Reshaping a minibinder for a Francisella single-stranded DNA-binding protein

The starting design was a helical minibinder of 73 residues, set against the strands and loops of the single-stranded DNA-binding protein from Francisella sp. SYW-9. All structures and binding effects here were computed with a model, and none was measured.

Target: MSTLNRLTLIGRLGQDPEVKTTEKGLKIANFSIATNGGSKDNPTTTWHRLTVFDKSAEFVEQYYHKGDLVLVDGELENRAYNDKDGNKKYQLQIKVRRTQPLSSARSTNNSDNIPTMEDLNTVDDIAY

Starting design: GFFDLSAEEKAQLIEDAKEDEYLGPYADEIPGMSESEAMDLMADIAAEIDDEDELYDFLYDFWFFYDNVRDDQ

Here is the predicted structure of the unmutated complex.
Amino acid sequence: MSTLNRLTLIGRLGQDPEVKTTEKGLKIANFSIATNGGSKDNPTTTWHRLTVFDKSAEFVEQYYHKGDLVLVDGELENRAYNDKDGNKKYQLQIKVRRTQPLSSARSTNNSDNIPTMEDLNTVDDIAY
Amino acid sequence: GFFDLSAEEKAQLIEDAKEDEYLGPYADEIPGMSESEAMDLMADIAAEIDDEDELYDFLYDFWFFYDNVRDDQ
């Protein structure tokens, strides 16, 4: 029987991405996005920490900025480890398969200068 | 790191990593590496992985491991 493990988030960056580059040119980009939930009387904000590599990190470095609305598609992985007492603990990780910009907090003109998925296909910036 | 792990929790992650095909040979050395050294090791190993899905999983595994066991947090 087939199973499904997919996550889709649409959220805003809290800060500009932190991007690091190895001597061989491999890039790592870390960023967080906020999603809103809860009710009118009890609103909540959930922060999602994301890491992307290589071509996706290059794209994120160029196009993602604080306040931008972005889409993230990926898979959930719940990584297990044991603490000092032998208790099993879990750390949730998002493995990003695709991300794209939706709107820019920095743009104020009448046209949207943020790349579309069609533009992204020509930049080779999809997460691998 | 990503979580604030105790010394015992870090030690357990290091022991678990020894069974990993790619992390295993370096599991005891990685915690003491600078970020630059760890990133360069990650890139060196990544260059030897041909399968894209395997490479993708490795990159997440390595970064998760280093970020949680590094001594210079």

The binder's helix 1 lay along target residues Y81 to K84. Helix 3 met the target from K20 to I28, while helix 4 laid L59, Y60 and W63 against the target's F53. Each round made substitutions in the reference, the best design up to that point, and was compared with it.

Round 1 tried M39→F, and the modelled interaction got weaker. The methionine in helix 3 had rested on the target's K20, T21, T22 and I28. The variant could not be placed reliably, perhaps because a rigid ring fits poorly where a flexible chain had been.

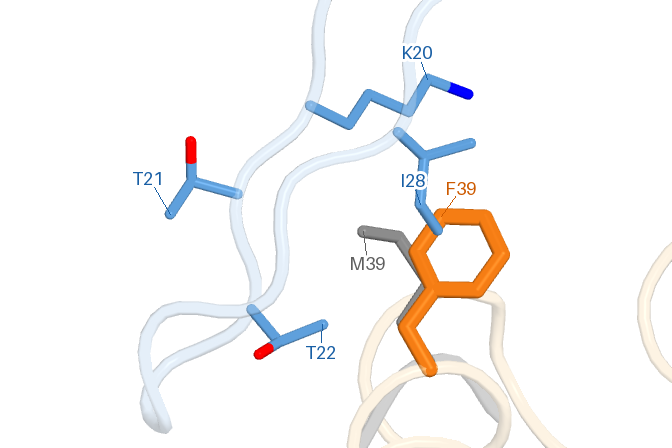
M39→F beside target K20, T21, T22 and I28, with the old side chain gray, the new one orange and target residues blue. Throughout, dashed lines are the polar contacts of just the one model drawn; the discussion ignores those that don't recur across predictions.

In round 2, L13→W was predicted to be beneficial and became the reference. This helix 1 position traded contact with the target's Y81 for Q91, while binder F64 left target R79. The broad indole probably reaches surface that leucine could not.

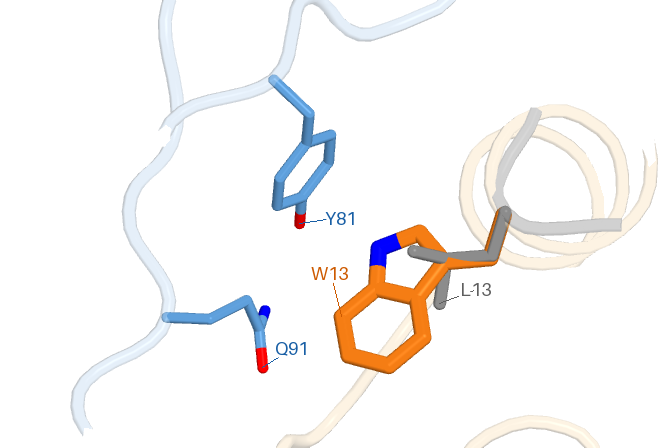
L13→W with target Y81 and Q91.

Round 3, F3→Y + W13→L + M39→E + L59→T, was expected to hurt badly and gave no dependable bound structure. It undid the tryptophan and put polar groups where the binder had touched the target's Q91, I28 and F53, but the blame cannot be divided.

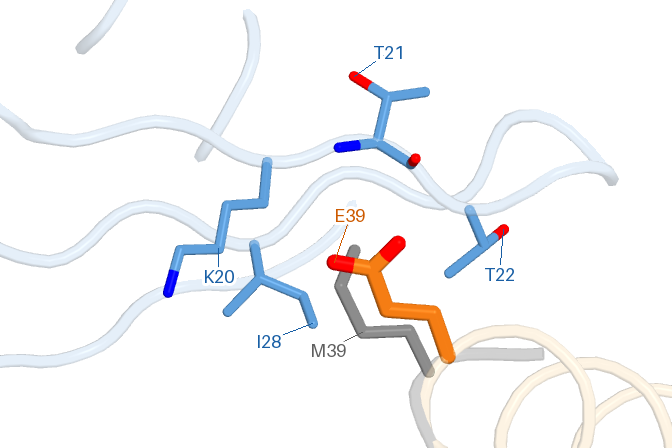
M39→E, laid onto the earlier design's pose, with target K20, T21, T22 and I28.

With F3→R + E35→Y + M39→I + D57→N in round 4, the modelled interaction became much weaker and the placement uncertain. Binder E35 and D57 had formed salt bridges with target K20 and K95. Removing both charges may have mattered, though neither change was isolated.

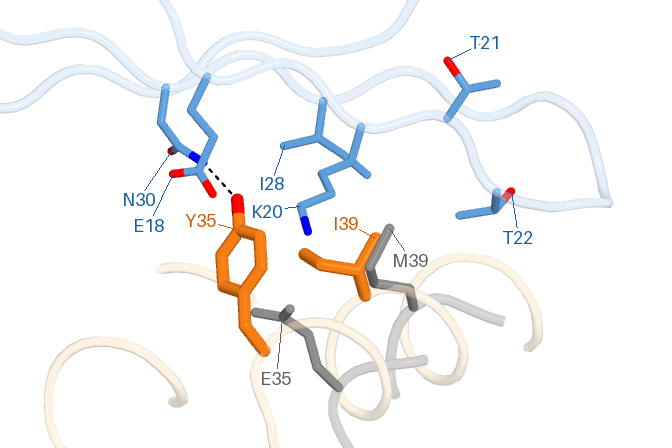
M39→I and E35→Y with target E18, K20, T21, T22, I28 and N30.

F2→W, in round 5, was predicted to be deleterious. The phenylalanine, in the binder's opening loop, had leaned on the target's R49 and hydrogen bonded to it through its backbone. No trustworthy pose emerged, so crowding by the larger ring is only a guess.

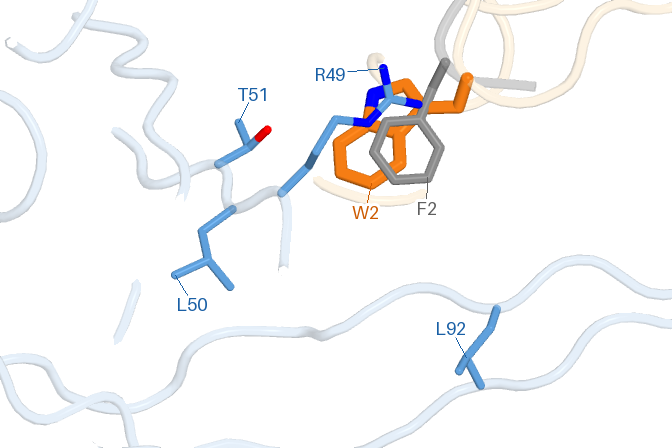
F2→W with target R49, L50, T51 and L92.

Round 6 tried M39→L, which came out neutral in the prediction and was not kept. Leucine held on to target K20 and I28 but let go of T21 and T22. Binder W63 picked up target K20 and T51, possibly compensating.

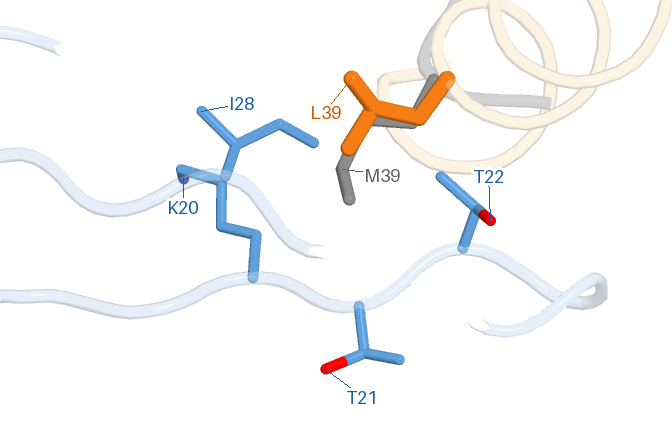
M39→L with target K20, T21, T22 and I28.

Round 7 combined Q12→S + D16→Q + Y56→R + W63→Y. The modelled interaction got stronger, and all were carried forward. In helix 1, positions 12 and 16 had lacked steady partners in the reference, and now hydrogen bonded to the target backbone at N82 and A80. In helix 4, R56 replaced a hydrogen bond to target V96 with a salt bridge to E75, though it sat near the positive R97. Binder Y63 kept the packing on target I28 and F53, adding T51 and a hydrogen bond to N30. This round alone could not apportion the credit.

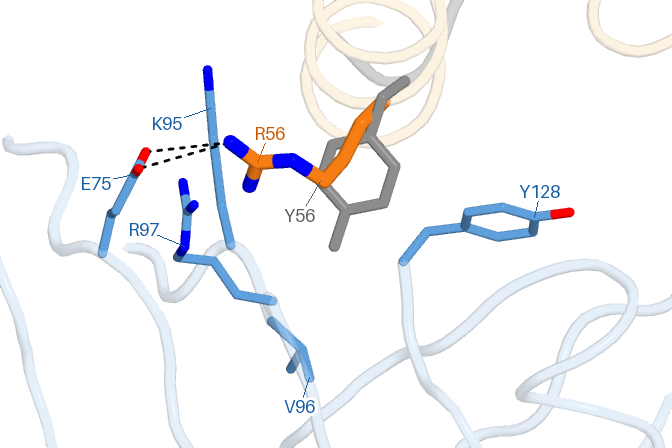
Y56→R with target E75, K95, V96, R97 and Y128.

E9→Q was expected to hurt in round 8. The glutamine in helix 1 still touched target Y81 but lost D83, and binder S12, M42 and A43 also shed contacts. Removing an acid near the target's D83 might seem helpful, but later models paired E9 with target K89, suggesting a use for the charge.

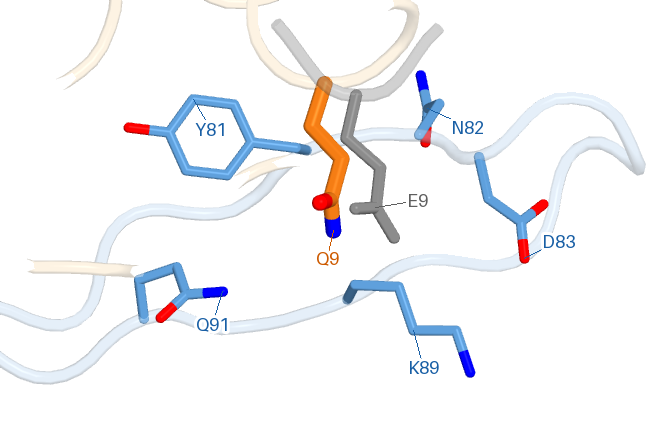
E9→Q with target Y81, N82, D83, K89 and Q91.

In round 9, L59→V made the modelled interaction far weaker. The leucine had packed against the target's F53, and the variant found no convincing position. Valine is shorter and less comfortable in a helix, and either could explain the loss.

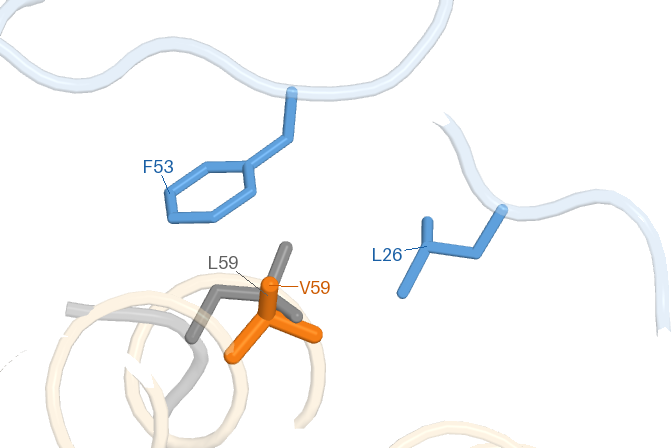
L59→V with target L26 and F53.

Round 10 brought Y63→R, predicted to be strongly deleterious. The tyrosine had covered target I28, T51 and F53 while bonding to N30. The arginine variant could not be placed with confidence, plausibly because a charged, flexible chain suits this largely nonpolar patch poorly.

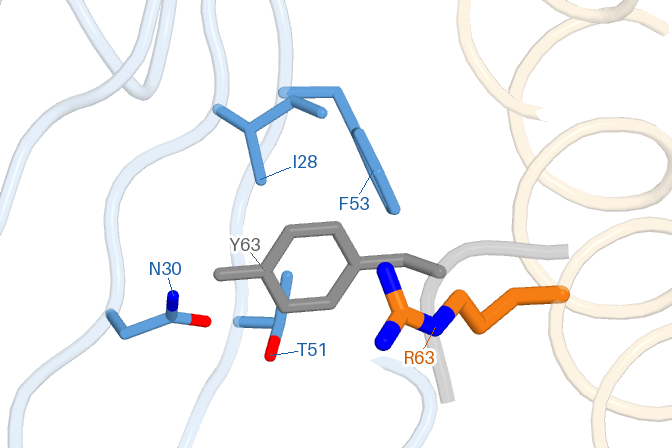
Y63→R with target I28, N30, T51 and F53.

R56→K, in round 11, was expected to hurt severely. Arginine had reached the target's E75 and Y128, whereas lysine held no lasting contact, and helix 1 lost contacts with target A80 and N82. Positive charge alone was apparently insufficient.

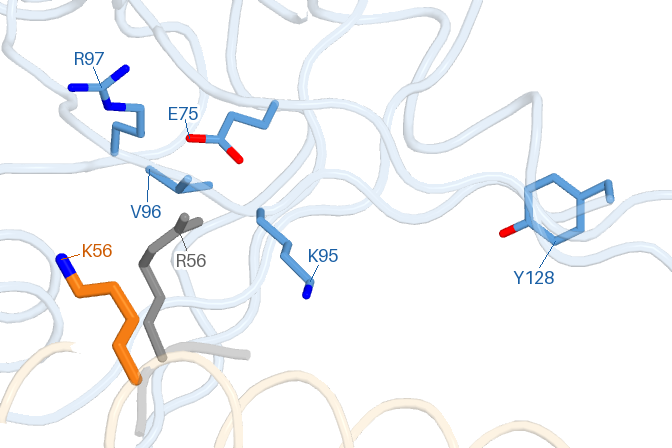
R56→K with target E75, K95, V96, R97 and Y128.

D40→N in round 12 was expected to help, and it joined the reference. The aspartate in helix 3 had hydrogen bonded to the backbone of target E23 while sitting near its negative side chain. Asparagine kept the bond and the packing, and presumably relieved the repulsion.

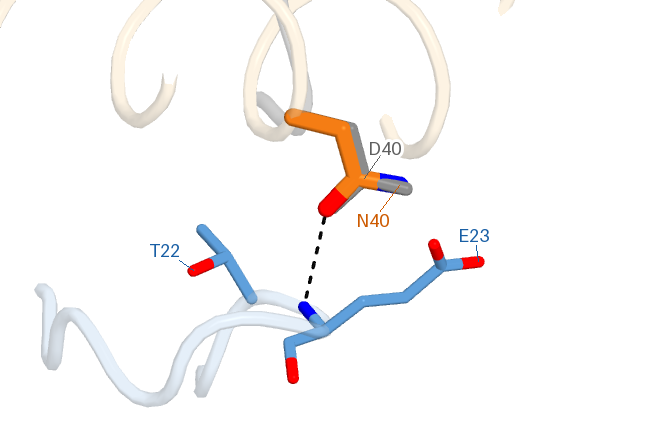
D40→N with target T22 and E23.

Round 13 reversed an earlier substitution with R56→Y and left the modelled interaction about the same, so arginine stayed. Tyrosine gave up the salt bridge to target E75, but packed on K95, V96 and R97 and bonded to the K95 backbone. The bridge therefore seemed dispensable given other contacts, and the gain in round 7 may have come from elsewhere.

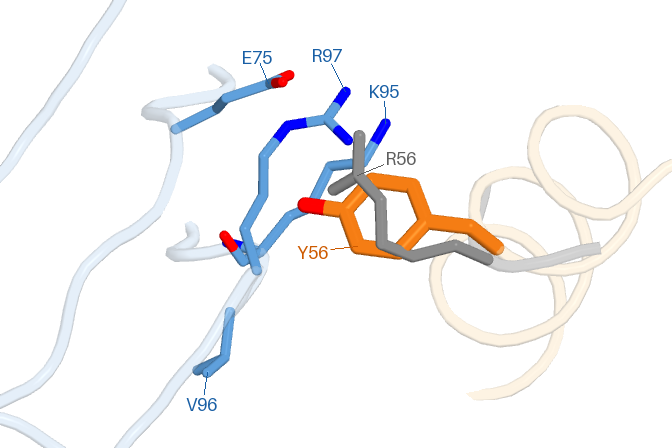
R56→Y with target E75, K95, V96 and R97.

For Y63→F in round 14, the prediction was sharply deleterious. The ring still packed on target I28, T51 and F53, but the hydrogen bond to N30 vanished, as did the salt bridge between binder E9 and target K89. Only a hydroxyl had been removed, which points to its bond with N30 as important.

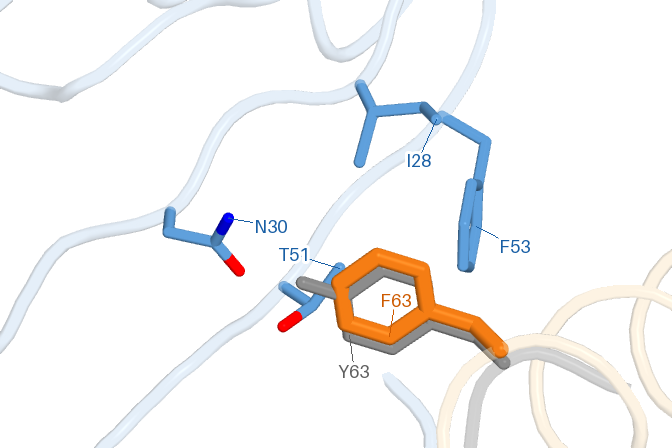
Y63→F with target I28, N30, T51 and F53.

Round 15, F3→Q + S12→M + Y60→W + F64→Y, greatly weakened the modelled interaction and left the binding position unresolved. Binder Y60 had hydrogen bonded to the target backbone at T51 and V96, and S12 at N82. Losing those hydroxyls is a plausible cause, but no single substitution can be blamed.

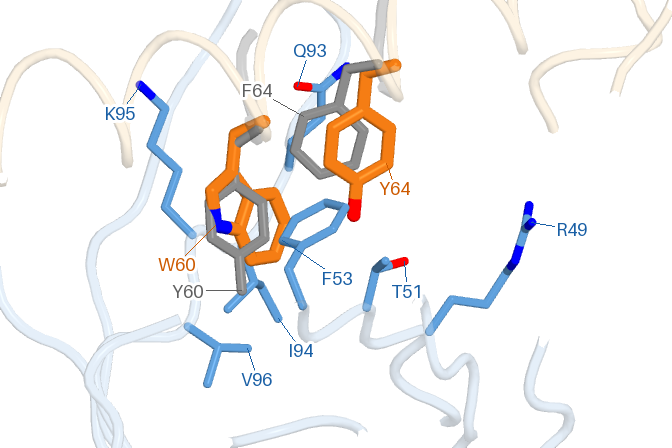
Y60→W and F64→Y with target R49, T51, F53, Q93, I94, K95 and V96.

Round 16 returned to M39→L, which was predicted to be beneficial and was kept. By now the methionine touched only target I28, and leucine merely grazed K20, T22 and I28, so the contacts do not explain the gain. The contrast with round 6 suggests that a substitution's value depends on the design around it.

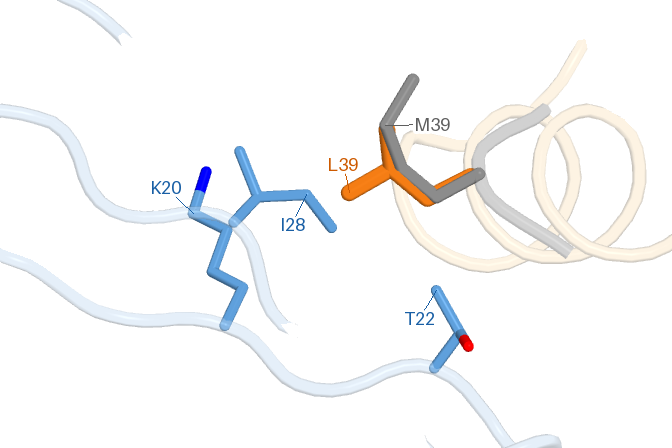
M39→L with target K20, T22 and I28.

D44→K was expected to hurt considerably in round 17. The aspartate in helix 3 had formed a salt bridge with the target's K24. Lysine still touched K24, but probably turned attraction into repulsion, and binder R56 lost a bond to the target's V96 backbone.

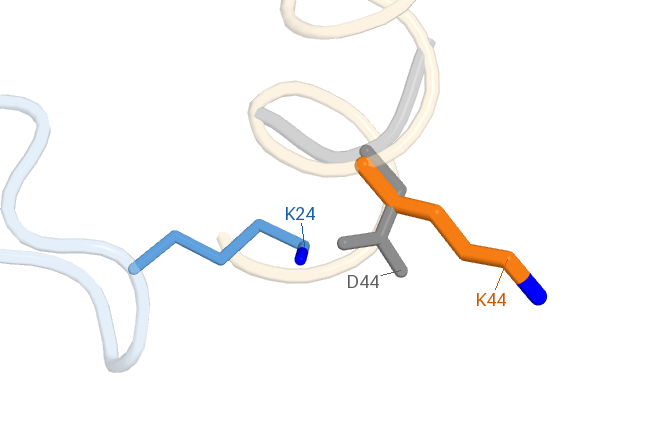
D44→K with target K24.

In round 18, D57→W left the modelled interaction much weaker. The tryptophan in helix 4 packed on target E75 and K95 but gave up the salt bridge to K95, and binder E9 parted from target K89. Extra bulk apparently could not replace the charge pairing.

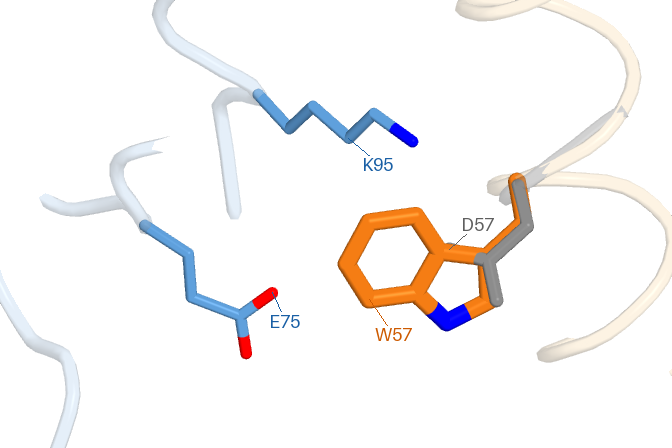
D57→W with target E75 and K95.

The best design overall came from round 16 and carried Q12→S + L13→W + D16→Q + M39→L + D40→N + Y56→R + W63→Y. Its interface was modelled with confidence, and its predicted interaction was far stronger than the starting design's.

Final design: GFFDLSAEEKASWIEQAKEDEYLGPYADEIPGMSESEALNLMADIAAEIDDEDELRDFLYDFYFFYDNVRDDQ

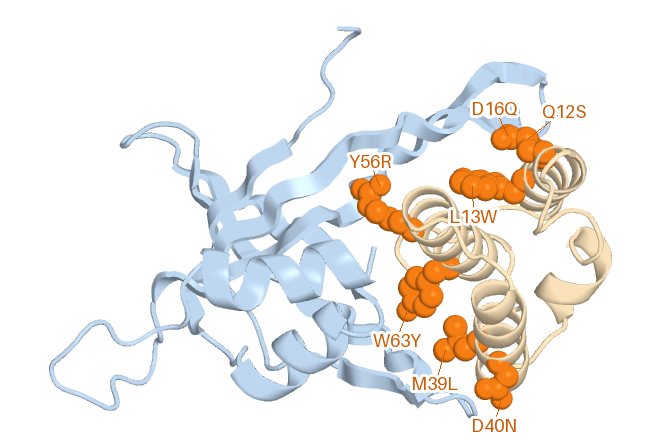
The whole final complex, with the target pale blue, the binder pale orange and side chains that differ from the start as orange spheres.

For this target, the predictions favor a helix that covers I28, T51 and F53 with side chains offering both packing and hydrogen bonds. On the binder, that means leucine at 59, tyrosine at 63 reaching target N30, and probably tyrosine at 60, although that position was never changed alone. In helix 1 they favor tryptophan at 13, against target R79, Y81 and Q91. Polar residues at binder 12 and 16 reach the nearby target backbone, with their separate value untested.

Around this core, the predictions favor acids at binder 9, 44 and 57, facing target K89, K24 and K95, and a neutral amide at 40 beside target E23. Binder position 56 accepts arginine or tyrosine, and 39 suits leucine. The changes to avoid are removing or reversing those acidic charges, shortening L59, losing the hydroxyl or ring of Y63, and putting lysine at 56, phenylalanine at 39 or tryptophan at 2.